# Substitutions in a minibinder against an Actinomycetes ABC transporter

A tryptophan on a helix near the target's N-terminus is the landmark of this site, with a short loop beside it that offers backbone groups for hydrogen bonding. The target is an ABC transporter from Actinomycetes, possibly just one domain of it, and the binder is a 67-residue miniprotein.

Target sequence: MTHEDDLRSWAKGSYTSEAGTELLLRAFGGRYAAVGNPWVHASGITPEGYTENAWIDFEALGEHANNGPYSGGERRFLLLAASLAEDVPVVLSEVVPGLDRQNLDLVLAAIAHAGGSHQHSDIDENDDGSMTLRPGYLDSLHPWPRSLRAV

Starting binder: MEYVELEIDDIPYLVPLTPSLPPEVREAAEAGGEDNRRRAAFLLELVARSGNAYYQKHLIPIHRLRR

Folding the sequences together gives this model.
């Protein structure tokens, strides 16, 4: 299992954790999801318990982004990822206009994912008033961008 | 704090039984038994898949709670 797969497995089941994790995996060549960052951990104790997976401490990410030596664009992106995944405050009017086109595209996808739009579904009402979920999901309102191969 | 284990889309969660849950979900979960837990899980999934993922943020996937 790759480190990236390990982080995704940890995040699975929480739309907001999945969104924040995916942002770190996709932006800046995955630099801020890589082993060695102070908020990226191997298996062990988390605030929620013990995990066998690598995991991200998004509260620590928020603290490091606010206090560390990051460019303004990096800081703003990292704060957004932390805010989507955990209770890290961010002022959207100060952050969103500073995103370049590629990062804005990722953030839109992350917001759509955090809202569960990738699992929105058509719902049928039966004659007795009960509900049935149609098979499958609607497309996300803003799908994750397709990766282009680096050359 | 009271919790119920519910499985939603093949993922088991610990779900806290708080007043913030949709009333029909909480009532089903508190009724107890396998059939009522399945109904509670379906109702909670229905809320999320119909467009309201607010409660999803508060679910704790059990795979993150190793013991």
């Amino acid at each position: 299992m790759t480190h990236e797969d390990d982080l995704r497995s940890w995040a699975k089941g929480s739309y907001t954790s999945e969104a924040g994790t995916e942002l770190l995996l996709r932006a800046f060549g995955g630099r801020y999801a890589a082993v060695g960052n102070p908020w990226v951990h191997a298996s062990g104790i988390t605030p929620e318990g013990y995990t066998e997976n690598a995991w991200i401490d998004f509260e620590a990410l928020g603290e490091h982004a606010n206090n560390g030596p990051y460019s303004g664009g990096e800081r703003r992106f990292l704060l957004l990822a932390a805010s989507l995944a955990e209770d890290v405050p961010v002022v959207l009017s100060e952050v969103v206009p500073g995103l370049d086109r590629q990062n804005l595209d990722l953030v839109l996808a992350a917001i759509a994912h955090a809202g569960g739009s990738h699992q929105h579904s058509d719902i049928d009402e039966n004659d007795d008033g009960s509900m049935t979920l149609r098979p499958g999901y609607l497309d996300s309102l803003h799908p994750w961008p397709r990766s282009l191969r680096a050359v | 704090m009271e919790y119920v284990e519910l499985e939603i889309d093949d993922i088991p969660y610990l779900v806290p039984l708080t007043p913030s849950l949709p009333p029909e979900v909480r009532e089903a979960a508190e009724a107890g038994g396998e059939d009522n837990r399945r109904r509670a899980a379906f109702l909670l999934e229905l809320v999320a898949r119909s467009g309201n993922a607010y409660y999803q943020k508060h679910l704790i996937p059990i795979h993150r709670l190793r013991r």

All structures and effects here are computed by a model, and none is measured.

Initially, the binder's C-terminal tail lies along that tryptophan, target Trp10. The binder's second strand meets target Lys12 and Gly13, its second helix covers target Ile123, Met131 and Leu133, and its third helix rests against target Tyr15. Each step makes substitutions in the working design, meaning the best binder so far.

## Step 1: Pro12→Val, Ala53→Gly, His58→Tyr

Predicted binding is greatly reduced, and no reliable complex emerges. Of these binder residues, only Ala53 has steady contacts beforehand, with target Tyr15 and Gly115. Glycine removes its methyl group and may loosen the third helix, though the other substitutions could contribute.

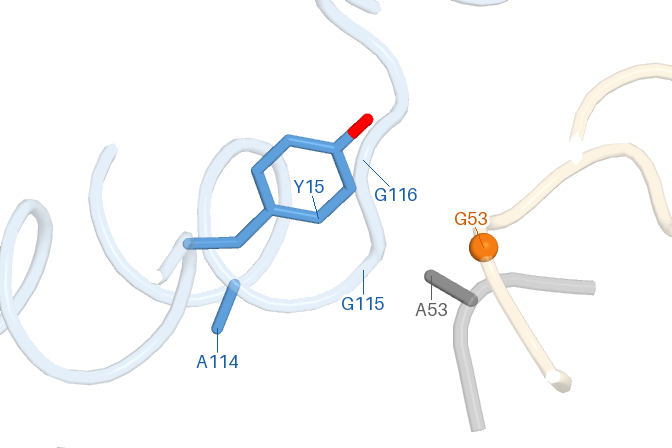
Ala53→Gly overlaid on the earlier pose near target Tyr15 and Gly115, with the old side chain gray, the new residue orange and target residues blue. These views use one predicted model apiece and draw its polar contacts as dashes; the text follows the consensus of the predictions, so the two can differ.

## Step 2: Asn36→Asp, Gln56→Met, His58→Tyr

This set is predicted to improve binding and becomes the working design. In the third helix, Met56 gives up glutamine's hydrogen bonds to the backbone of target Gly13 and Tyr15 but still lies against Tyr15, a reasonable partner for a flexible nonpolar chain. Binder positions 36 and 58 have no steady contacts before or after, while binder Arg67 gains one with target Asn53. No single substitution can take the credit.

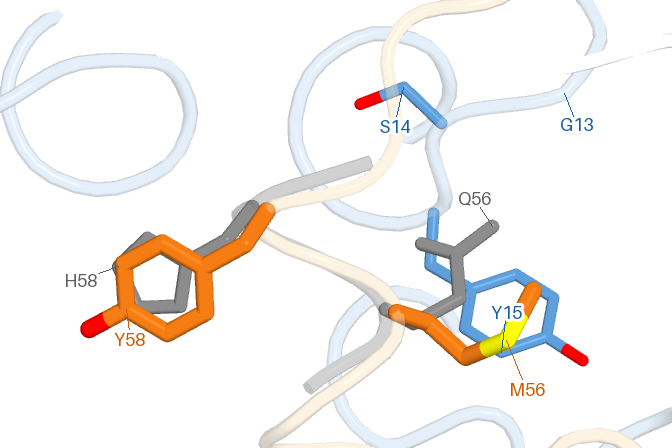
Gln56→Met and His58→Tyr with target Gly13, Ser14 and Tyr15.

## Step 3: Ala53→His, Met56→Leu, Pro61→Ile

The combination is computed to be highly unfavorable, leaving the binder's placement uncertain. In the working design, Ala53 and Met56 touch target Tyr15, and Pro61 sits on target Gly13. Histidine may be too bulky at position 53, but all of these contacts are disturbed together.

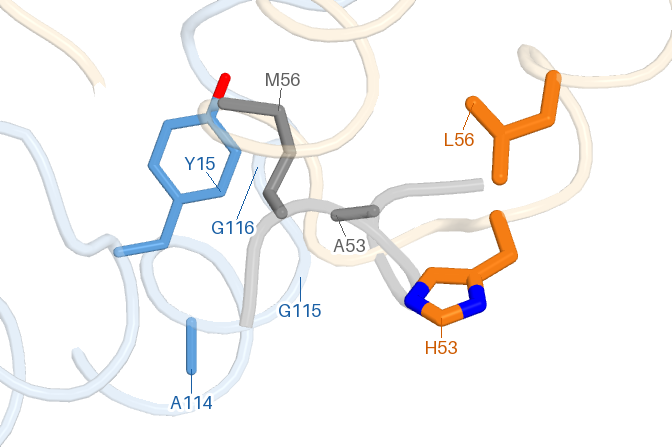
Ala53→His and Met56→Leu overlaid on the earlier pose near target Tyr15 and Gly115.

## Step 4: Glu45→Pro, Met56→Tyr, Lys57→Leu

This variant is expected to be a much weaker binder and has no dependable pose. Proline may distort the second helix where Glu45 meets target Leu133. Leucine cannot keep Lys57's salt bridge to target Asp87, and tyrosine adds bulk beside target Tyr15.

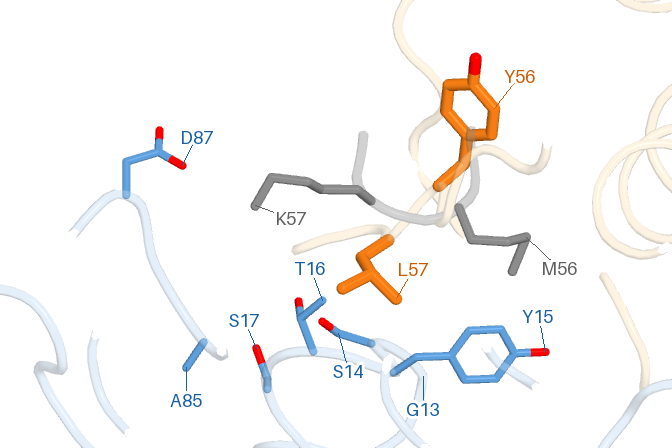
Lys57→Leu and Met56→Tyr overlaid on the earlier pose near target Tyr15 and Asp87.

## Step 5: Ile8→Leu, Val25→Ala, Met56→Gln

Predicted binding is essentially unchanged, so the working design stays. Gln56 recovers its hydrogen bonds to the target backbone, while packing is lost between binder Glu45 and target Leu133, and between binder His63 and target Lys12. Binder positions 8 and 25 make no steady contact. Either glutamine or methionine seems acceptable at 56, which cautions against crediting methionine for step 2.

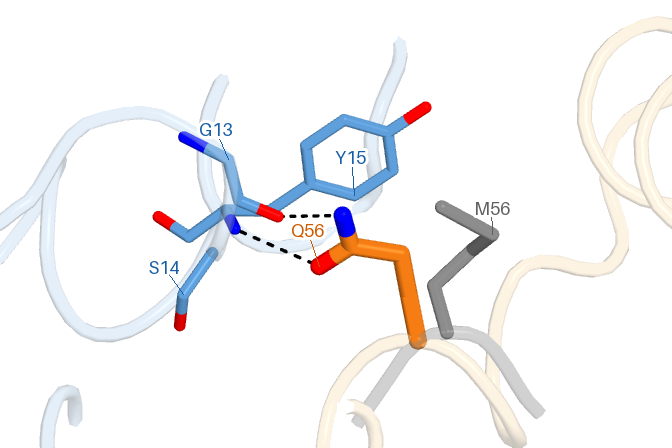
Met56→Gln beside target Gly13, Ser14 and Tyr15.

## Step 6: His63→Tyr

Tyrosine at this tail position is predicted to impair binding. His63 hydrogen-bonds to the backbone of target Ser9, Trp10 and Lys12. Tyrosine preserves the packing against Trp10 and Lys12 but bonds only to Lys12, and binder Asp9 loses its bond to target Tyr137. The compact histidine ring probably suits this backbone geometry better.

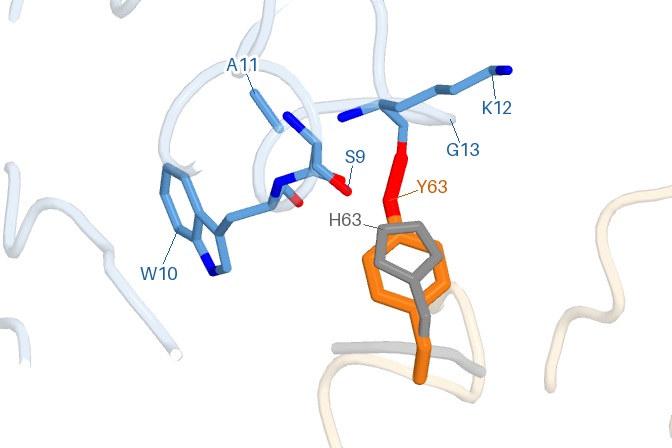
His63→Tyr with target Ser9, Trp10 and Lys12.

## Step 7: His63→Arg

Arginine also reduces predicted binding. It reaches the backbone of target Ser9 and Lys12, but loses the bond to Trp10 and the packing against Trp10 and Lys12. Offering hydrogen-bond donors is apparently insufficient without histidine's shape.

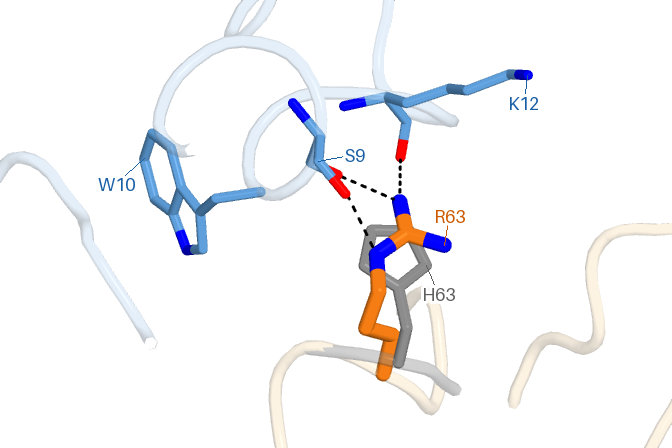
His63→Arg with target Ser9, Trp10 and Lys12.

## Step 8: Leu46→Gly, Arg49→Tyr, Gly51→Glu

Predicted binding falls sharply, and the model cannot settle on a complex. Glycine removes the leucine side chain covering target Ile123, Met131 and Leu133. Tyrosine replaces an arginine fitted against target Ser121, Leu133 and Tyr137. Either could be costly, as could replacing Gly51, although that loop residue only grazes target His120.

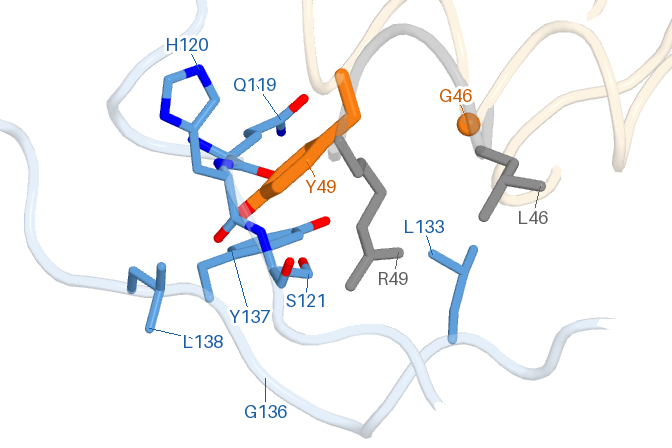
Arg49→Tyr and Leu46→Gly overlaid on the earlier pose near target Ser121, Leu133 and Tyr137.

## Step 9: Glu45→Ile, Arg49→Glu, Gly51→Val

These substitutions are computed to be strongly unfavorable, with no trustworthy pose. Binder Glu45 and Arg49 both lean on target Leu133 beforehand. Glutamate at 49 shortens the side chain and reverses its charge, while valine may strain the loop at 51. Their effects cannot be separated.

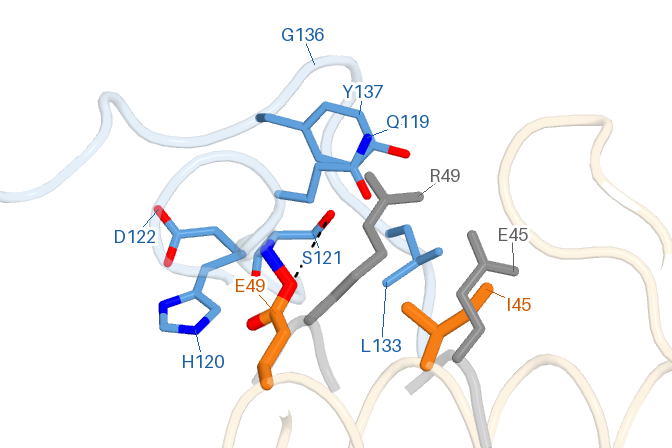
Arg49→Glu and Glu45→Ile with target Ser121, Leu133 and Tyr137.

## Step 10: Arg67→Tyr

Predicted binding is improved, and Tyr67 joins the working design. At the binder's C-terminus, arginine forms a salt bridge with target Asp6, bonds to the backbone of target Ala54 and touches target Trp10 and Asn53. Tyrosine drops those polar links, keeps the packing and adds target Trp55. An aromatic ring near these tryptophans plausibly outweighs polar interactions that must compete with water.

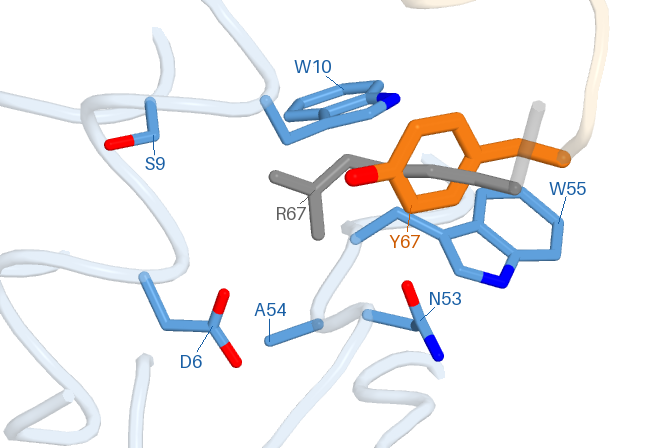
Arg67→Tyr with target Asp6, Trp10, Asn53 and Trp55.

## Step 11: Tyr13→Pro, Phe42→Met, Glu45→Asp

A far weaker binder is expected, and its position is unresolved. Proline removes Tyr13's hydrogen bond to the backbone of target Gly13 and may disrupt the binder's second strand. The other substitutions both alter side chains resting on target Leu133.

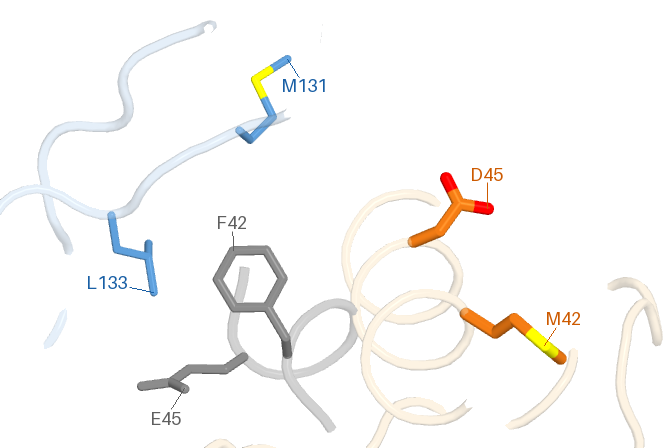
Phe42→Met and Glu45→Asp overlaid on the earlier pose near target Met131 and Leu133.

## Step 12: Ala53→Leu

Leucine alone is predicted to impair binding severely. It keeps alanine's contact with target Tyr15 and adds target Gly115 and Gly116, but binder Met56 loses its hold on Tyr15. The larger side chain probably wedges the third helix out of position, so added contacts need not mean a better fit.

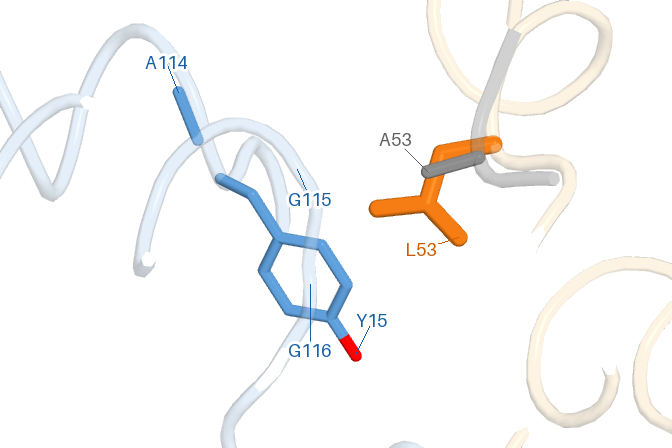
Ala53→Leu with target Tyr15, Gly115 and Gly116.

## Step 13: His63→Tyr

With Tyr67 now present, this substitution greatly reduces predicted binding, and no credible pose remains. Disturbing histidine's bonds to the backbone of target Ser9, Trp10 and Lys12 is again the likely cause. The contacts do not explain why the penalty exceeds that in step 6.

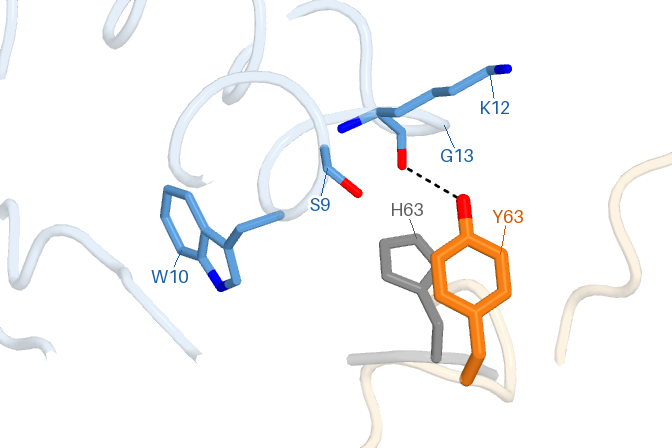
His63→Tyr near target Ser9, Trp10, Lys12 and Gly13.

## Step 14: Pro61→Met, Arg64→Ser, Tyr67→Phe

This tail is computed to be very unfavorable, and the binder cannot be placed reliably. Serine is probably too short to reproduce Arg64's contact with target Trp10 and hydrogen bond to target Ser17. Replacing Pro61 may loosen the loop over target Gly13, and the effect of losing Tyr67's hydroxyl is not isolated.

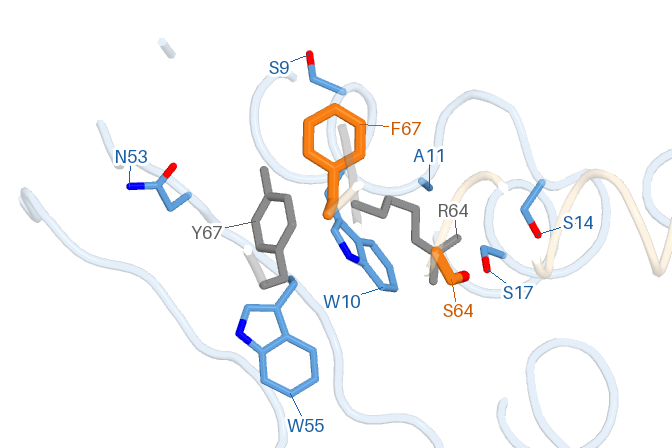
Tyr67→Phe and Arg64→Ser overlaid on the earlier pose near target Trp10, Ser17 and Trp55.

## Step 15: Leu46→Ile, Ala48→Tyr, Pro61→Ala

Modelled binding is much reduced, without a well-defined complex. Isoleucine branches closer to the backbone than leucine and may fit target Ile123, Met131 and Leu133 poorly. Tyrosine adds bulk where Ala48 only brushes target His120, and the proline against target Gly13 is removed too.

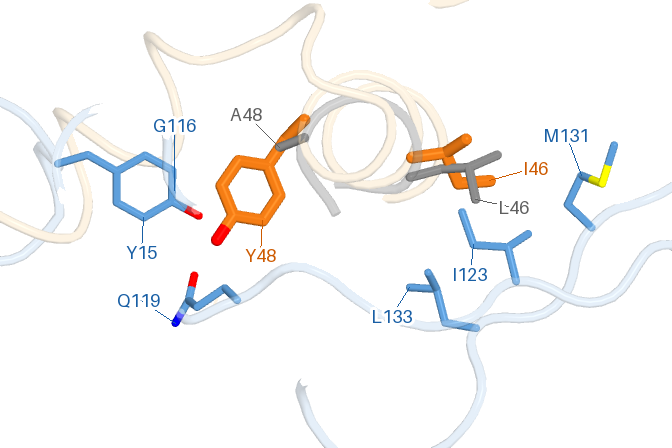
Leu46→Ile and Ala48→Tyr overlaid on the earlier pose near target Ile123, Met131 and Leu133.

## Step 16: Ala53→Thr

Threonine is expected to give a much weaker binder. It still touches target Tyr15 and gains packing and a backbone hydrogen bond at target Gly115, yet binder Met56 again loses contact with Tyr15. Together with the leucine result, this suggests a size limit regardless of polarity.

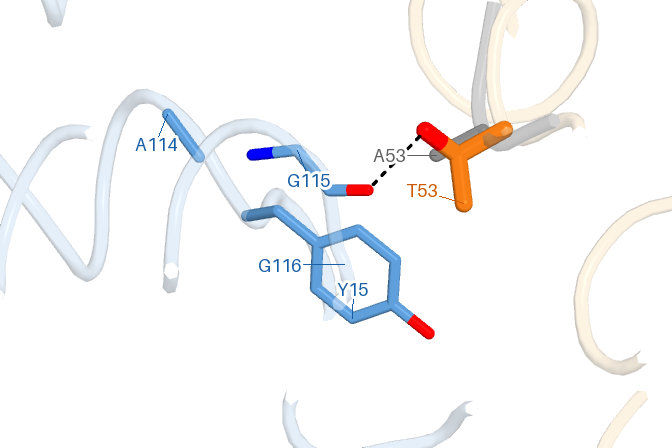
Ala53→Thr with target Tyr15 and Gly115.

## Step 17: Asp9→Val, Ser50→Lys, Met56→Phe

Together these are predicted to impair binding heavily, leaving the pose in doubt. Valine cannot make Asp9's side-chain hydrogen bond to target Tyr137. Lysine puts a long, charged chain where Ser50 meets nonpolar target Ile123, and phenylalanine may crowd target Tyr15.

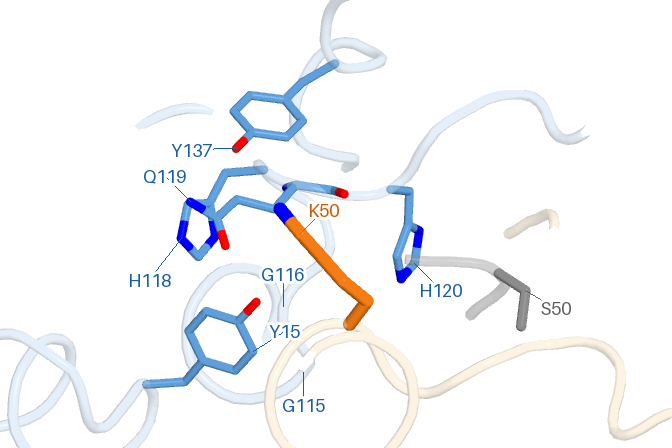
Ser50→Lys overlaid on the earlier pose near target Tyr15, Gln119 and His120.

## Step 18: Arg49→Val

This single substitution is computed to be highly unfavorable and yields no convincing complex. From the second helix, Arg49 hydrogen-bonds to target Ser121 and the backbone of target Gly136 while lying against target Leu133 and Tyr137. Valine lacks both the reach and the polar tip, which likely explains the loss.

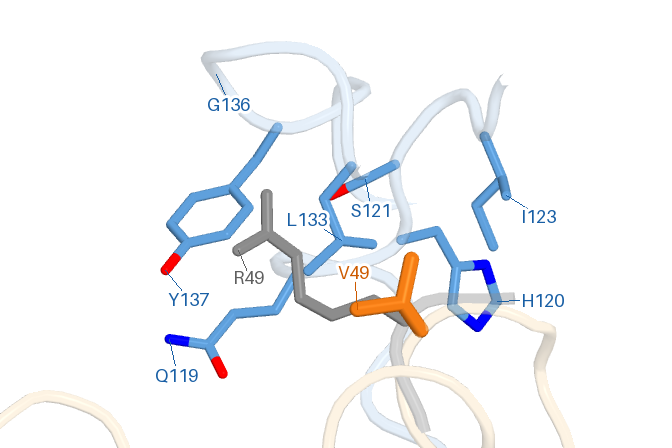
Arg49→Val overlaid on the earlier pose near target Ser121, Leu133, Gly136 and Tyr137.

## The resulting design and what the target favors

The best design carries Asn36→Asp, Gln56→Met, His58→Tyr and Arg67→Tyr. Its interface is modelled with confidence, and it is expected to be a much stronger binder than the starting design.

Final binder: MEYVELEIDDIPYLVPLTPSLPPEVREAAEAGGEDDRRRAAFLLELVARSGNAYYMKYLIPIHRLRY

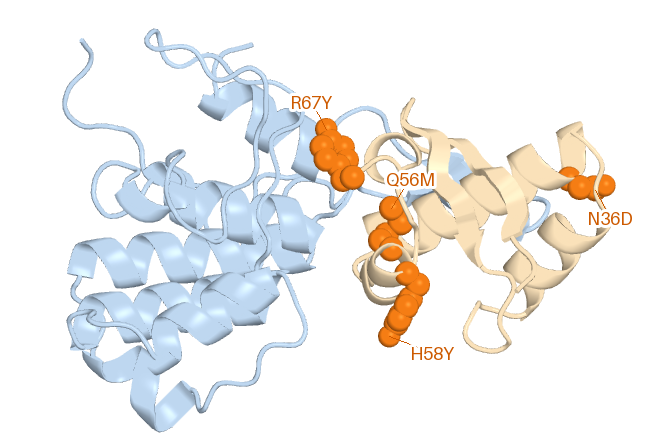
The final complex, with the target pale blue, the binder pale orange and side chains that differ from the start as orange spheres.

The clearest preferences come from single substitutions. The predictions favor tyrosine at binder position 67 against target Trp10 and Trp55, and histidine at 63 to bond with the backbone of target Ser9, Trp10 and Lys12. They also favor a long, hydrogen-bonding arginine at 49 and a small alanine at 53 beside target Tyr15.

Combined substitutions give less certain support for keeping binder Phe42 and Leu46 on the nonpolar patch around target Leu133, binder Tyr13 and Pro61 over target Gly13, and the polar links from binder Asp9, Lys57 and Arg64. Methionine and glutamine both appear suitable at 56.

The predictions argue against enlarging binder position 53, replacing His63 or shortening Arg49, and more tentatively against putting proline into the contacting helix or strand.